# Mutating a minibinder against a Penicillium GXWXG domain-containing protein

The target is a GXWXG domain-containing protein from Penicillium.

Target sequence: MTAIDKFFEIANAKGRIDEAAVAEIYDQLDAIPSEGLVGSWKGTSLDTGHPAHERLLEVSWAGKDFHSIDDVDPVIIYDDSGKRVVSEEFGKARIRQVIFRDVATASMVYDKLAIIDSFRRVTDDIVLGAMDSRDLNVHGTYYFYLTRNRD

Starting binder: SKMSEEERIEKIKTSLKALIRAIRRFFNLFEKFEKADGDDEERRERLAEDLGEVFPEIVYLFRKLIELL

The two are predicted to dock like this:
């Protein structure tokens, strides 16, 4: 069973997921060039017991919009009517190549938060993200995935 | 660690608002799914997938509220 097959099995499970199982999948996936993140993405949080999962559900996290290498809205949320709006709470971000878990890959670096999200390729339209947070790494690595929005 | 009553109430409010938004998203997606008659199987399948992603979010928020009460 390929790492990509294992990813879809975990994504479809819909419950509590073992962080180590996600990390094993993450480590087998290919790096992404920075231009591969450009676009609008729907976000799906993976529940490994990490506190970021609950936080993102509390804000009604919708996804991330990468307008360009230097212009990123890292947290898009749903408002009360279900529309995507930029969350001002989290500020802006940029795309850089960053070494994470021994692999240089497209990563999102927050301007105001001590957080770097590093992405690996699942498909051309799905990427698996790992959050490197100075404040929250004591709880393990938070994982999530992005699915490219169509239109 | 032990949460203060004020923190607990604020957490309940936040979780409840998020739950209401998730239920509205589910309802809106279901209406679209219902209206997407059998002319476009691909669209209906995408809507079904979206519904399947929102429902676990709803379940999580309900469970969190139970823990807080």
């Amino acid at each position: 069973m390929t790492a990509i097959d294992k990813f879809f099995e975990i994504a479809n499970a819909k419950g509590r997921i073992d962080e180590a199982a996600v990390a094993e999948i993450y480590d087998q996936l290919d790096a992404i060039p920075s231009e591969g993140l450009v676009g609008s993405w729907k976000g799906t949080s993976l529940d490994t017991g990490h506190p970021a999962h609950e936080r993102l559900l509390e804000v009604s996290w919708a996804g991330k919009d990468f307008h360009s290498i230097d212009d990123v809205d890292p947290v898009i949320i749903y408002d009360d009517s279900g529309k995507r709006v930029v969350s001002e709470e989290f500020g802006k971000a940029r795309i850089r190549q960053v070494i994470f878990r021994d692999v240089a890959t497209a990563s999102m670096v927050y301007d105001k938060l001590a957080i770097i999200d590093s992405f690996r390729r699942v498909t051309d339209d799905i990427v698996l993200g790992a959050m490197d947070s100075r404040d929250l790494n004591v709880h393990g690595t938070y994982y999530f995935y992005l699915t490219r929005n169509r239109d | 660690s032990k949460m203060s009553e004020e923190e607990r109430i604020e957490k309940i409010k936040t979780s409840l608002k998020a739950l209401i938004r998730a239920i509205r998203r589910f309802f809106n997606l279901f209406e679209k799914f219902e209206k997407a008659d059998g002319d476009d199987e691909e669209r209906r399948e995408r809507l079904a997938e979206d519904l399947g992603e929102v429902f676990p979010e709803i379940v999580y928020l309900f469970r969190k509220l139970i823990e807080l009460l």

All structures and outcomes here are computed predictions rather than measurements, and real binding may differ.

## L61N

L61N, in the binder's second helix, ranks far worse than the starting design, which remains the baseline. Leucine only grazes target L57, and asparagine grazes target L57 and E58. Although new contacts form elsewhere, binder K11 loses its salt bridges to target E54 and E58, and binder A18 stops resting against E58. The hydrophobic leucine may help position the helices.

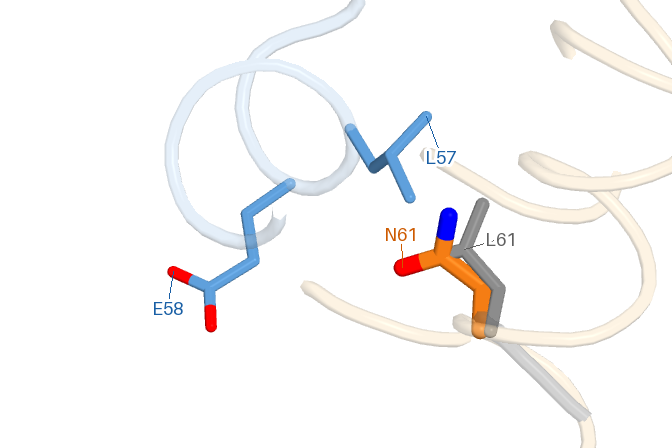
L61N near target L57 and E58, with the old binder overlaid on the new pose, the old side chain gray, the new orange and target residues blue. Dashes in these pictures mark polar contacts in a single prediction; the text follows the consensus of the predictions, so the two can differ.

## D50Q

Predicted binding is weaker with D50Q. In the second helix, the aspartate forms a salt bridge with target K42, whereas neutral glutamine hardly meets that lysine. The missing charge pair is the likely cost.

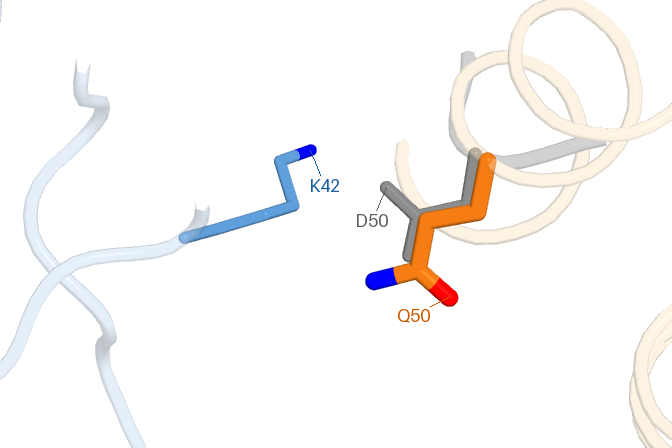
D50Q beside target K42.

## K11L and E57R

Together, K11L and E57R make the modelled interface deteriorate sharply. Leucine in the first helix cannot reproduce the lysine's salt bridges to target E54 and E58. In the second helix, arginine keeps the contact with target L57 and adds hydrogen bonds to the backbone of target G43 and W61. Other contacts disappear, including the salt bridge from binder E53 to target K42. Either mutation could contribute to the decline.

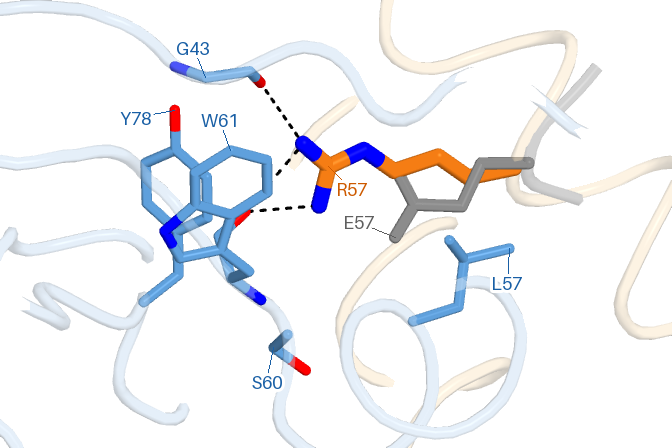
E57R among target G43, L57, S60, W61 and Y78.

## K11Y

The K11Y mutant is far inferior by the score. Tyrosine finds no lasting contact where lysine pairs with target E54 and E58. Binder Y60 also loses its hydrogen bond to E54, and binder P56 its packing against target K14. This single mutation suggests that the acidic face of the target helix needs a positive partner.

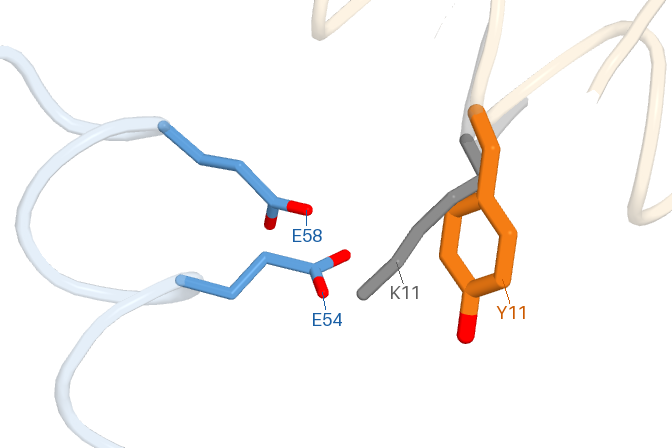
K11Y with target E54 and E58.

## R21E and R24E

Reversing two charges in the first helix, R21E and R24E, gives much weaker predicted binding. In the baseline, binder R21 forms a salt bridge with target D80 and hydrogen bonds with target S60 and the E58 backbone, while binder R24 bonds to the D80 backbone. The mutant cannot be placed reliably, plausibly because the acidic loop repels the glutamates.

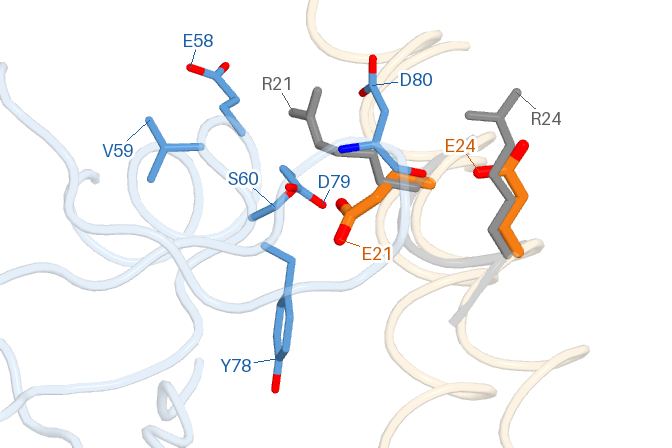
R21E and R24E overlaid on the baseline pose, near target E58, S60, Y78 and D80.

## R21V and K64N

With R21V and K64N, the design ranks about the same, and the baseline is kept. Valine exchanges the arginine's polar network for packing against target Y78. In the second helix, asparagine replaces a salt bridge to target E54 with a hydrogen bond. Binder N28 gains a hydrogen bond to the target S81 backbone, while binder R24 and Y60 lose theirs. Gains may offset losses, so neither original residue appears indispensable.

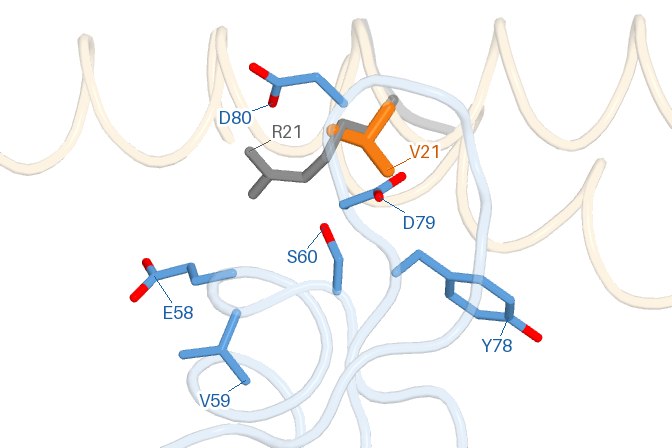
R21V near target E58, S60, Y78 and D80.

## A18H

The modelled interface deteriorates greatly with A18H. This first-helix alanine sits against target E58, and with histidine there is no dependable binding arrangement. A space that suits a methyl group probably cannot hold a ring.

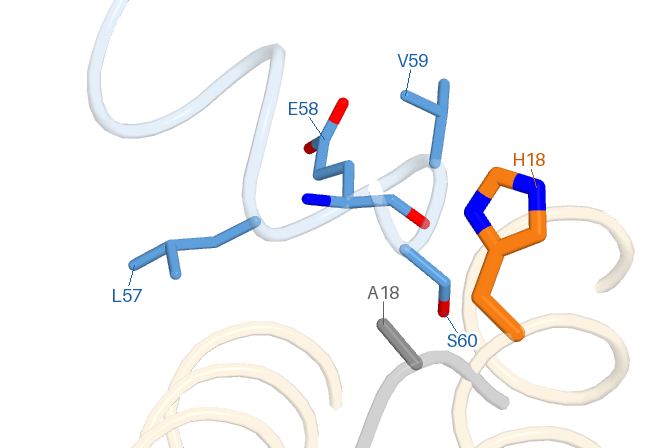
A18H beside target L57, E58, V59 and S60.

## R25F

R25F, in the first helix, ranks worse. Both arginine and phenylalanine lie against target Y78. Elsewhere, binder R21 loses its hydrogen bond to target S60, and binder E53 gains one to target Y145. These exchanges do not clearly explain the result, but an aromatic ring alone seems to offer no advantage.

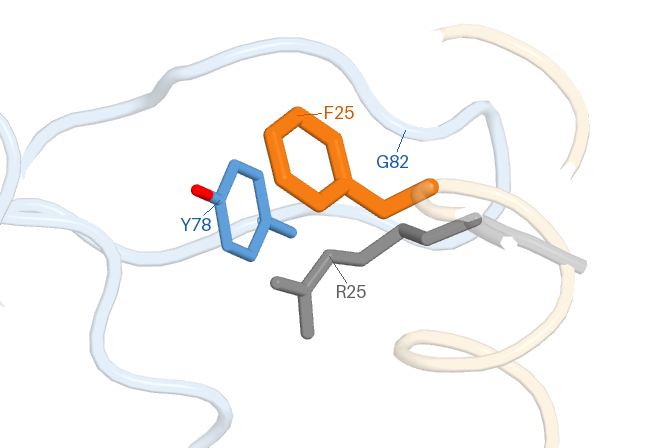
R25F with target Y78 and G82.

## R25K and E42D

Two charge-preserving mutations, R25K and E42D, leave predicted binding much weaker. In the baseline, binder R25 leans on target Y78, and E42 in the second helix pairs with target R150. No trustworthy pose emerges for the mutant. Side-chain reach or shape may matter beyond charge, though the two effects cannot be separated.

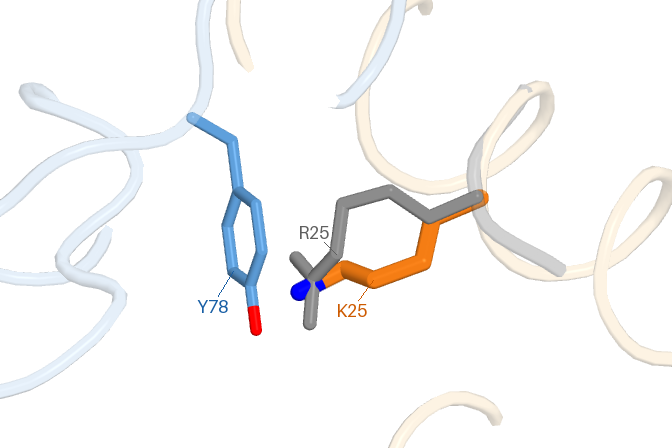
R25K overlaid on the baseline pose beside target Y78.

## R24N

By the score, R24N is inferior to the baseline. Asparagine preserves the hydrogen bond to the target D80 backbone, and binder R21 adds packing against target D79, so the contacts leave the decline unexplained. Removing a positive charge near an acidic loop is one possible cause.

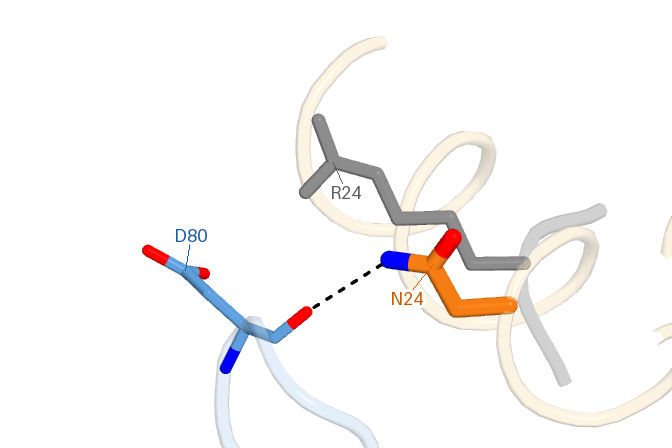
R24N beside target D80.

## E57D and L61W

The second-helix pair E57D and L61W ranks far worse. Binder E57 originally rests on target L57, which binder L61 only brushes, and the mutant's position on the target is uncertain. Shorter aspartate may give up packing, or bulky tryptophan may crowd the helices.

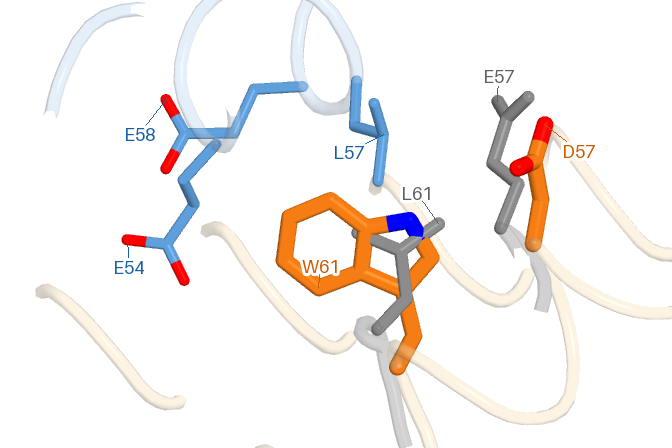
E57D and L61W near target E54, L57 and E58.

## E53D

Predicted binding is stronger with E53D, which becomes the baseline. Glutamate at this second-helix position forms a salt bridge with target K42. Aspartate keeps that bridge, packs against the same lysine and also pairs with target K14. Being one methylene shorter apparently places the carboxylate where both lysines can share it.

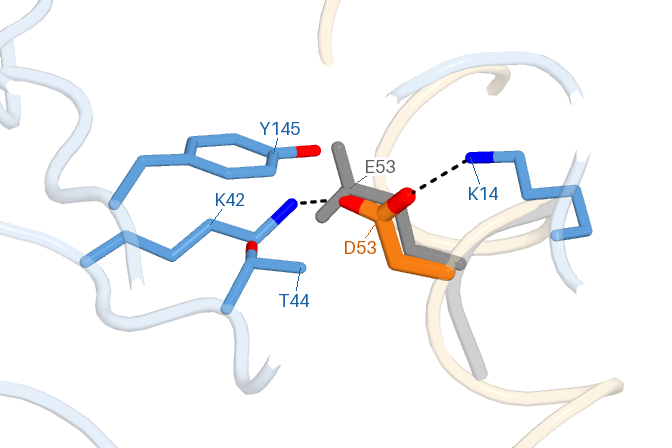
E53D among target K14, K42, T44 and Y145.

## R25E

Added to the E53D baseline, R25E makes the modelled interface deteriorate severely. Arginine lies against target Y78, whereas the glutamate mutant has no reliable placement. Negative charge may be poorly tolerated near target D79 and D80.

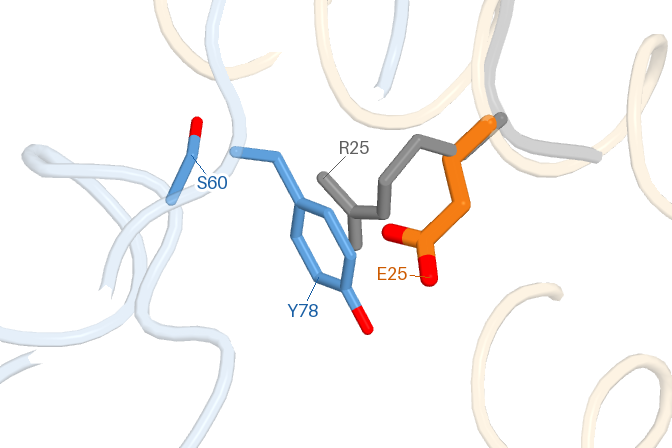
R25E overlaid on the baseline pose near target S60 and Y78.

## R25A and E49P

The mutant carrying R25A and E49P ranks worse. Alanine still touches target Y78, and binder R21 and R24 gain contacts nearby, but proline loses the glutamate's marginal contact with target K42. Proline may distort the second helix, or alanine may cover the tyrosine less well.

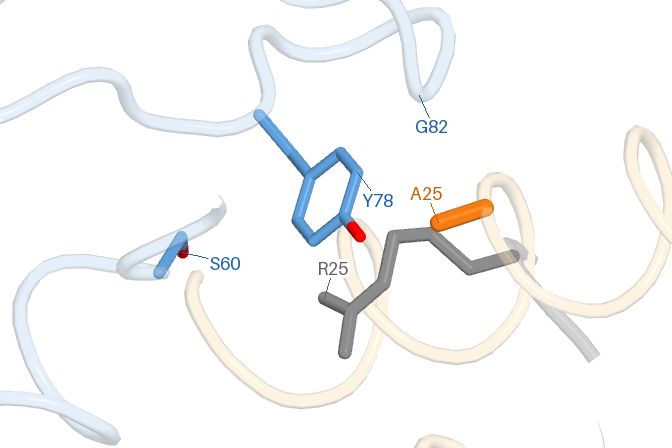
R25A near target S60, Y78 and G82.

## E45Q

E45Q leaves predicted binding essentially unchanged and is not carried forward. Neither side chain at this second-helix position engages the target consistently, which probably explains why the charge matters little.

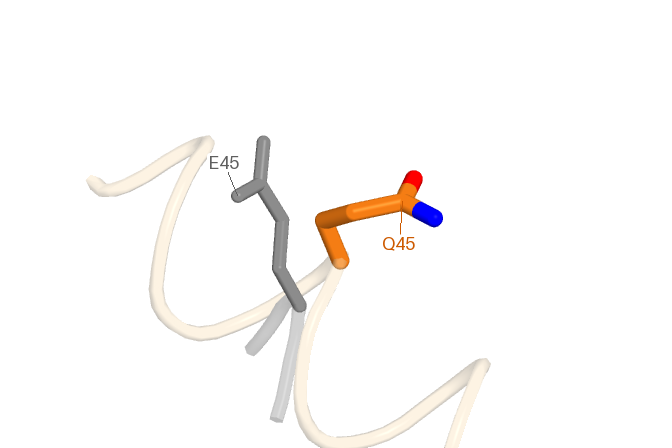
E45Q, with no target residue close enough to be drawn.

## T14I and R25H

Combining T14I and R25H in the first helix gives a design superior by the score, and both are kept. Isoleucine lies against target E58, as threonine does, but offers more nonpolar surface. Histidine retains the packing against target Y78 and adds a hydrogen bond to it.

Nearby, binder R21 gains packing against target D79, and binder R24 and N28 engage target S81, although binder K11 loses its packing against E58. A ring that can also hydrogen-bond may suit the tyrosine, but neither mutation is tested alone, so the credit cannot be assigned.

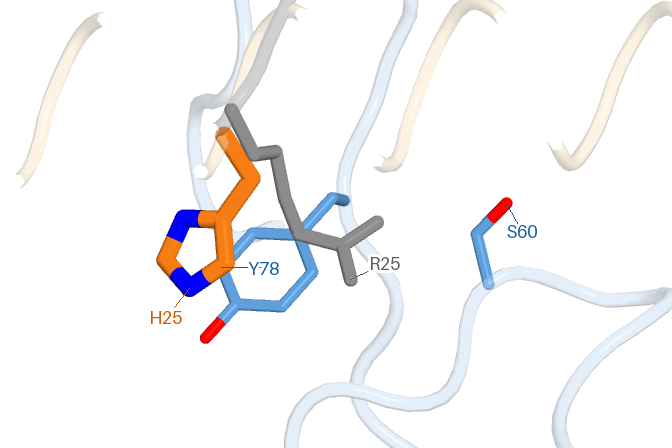
R25H beside target S60 and Y78.

## The resulting design

The best design carries T14I, R25H and E53D. It ranks better than the start, and its interface is predicted with confidence.

Final binder: SKMSEEERIEKIKISLKALIRAIRHFFNLFEKFEKADGDDEERRERLAEDLGDVFPEIVYLFRKLIELL

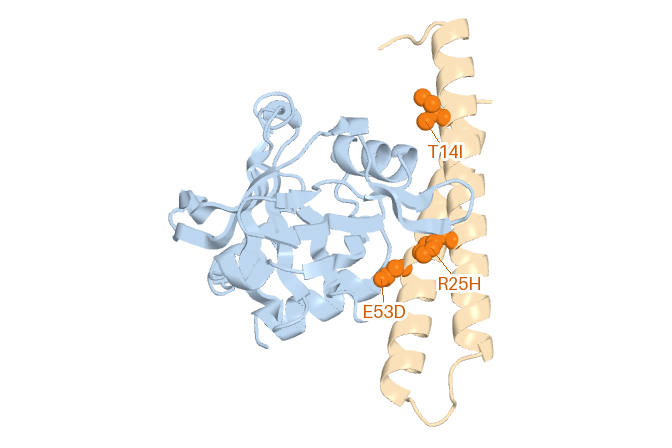
The final complex, with the target pale blue, the binder pale orange and the side chains changed by T14I, R25H and E53D as orange spheres.

## What this target wants from a binder

The predictions favor matching charge patch by patch. Binder K11 supplies a positive partner for target E54 and E58, while binder D50 and D53 meet target K42. At binder position 53, aspartate is preferred to glutamate, probably because it also reaches target K14.

Along the target's Y78 to S81 stretch, the favored design presents R21, R24, H25 and N28, all capable of donating hydrogen bonds. H25 is supported only in combination with I14, and valine is tolerated at position 21 alongside K64N. Against the target helix, binder I14 and a small A18 cover E58, binder E57 and Y60 rest on L57, and binder Y60 and K64 make polar contacts with E54.

The predictions disfavor acidic side chains facing the target's D80 loop, bulk at binder position 18, asparagine at 24 or 61, phenylalanine at 25, and loss of the charges at 11 and 50. Proline within the second helix is also suspect, although it is tested only in a pair.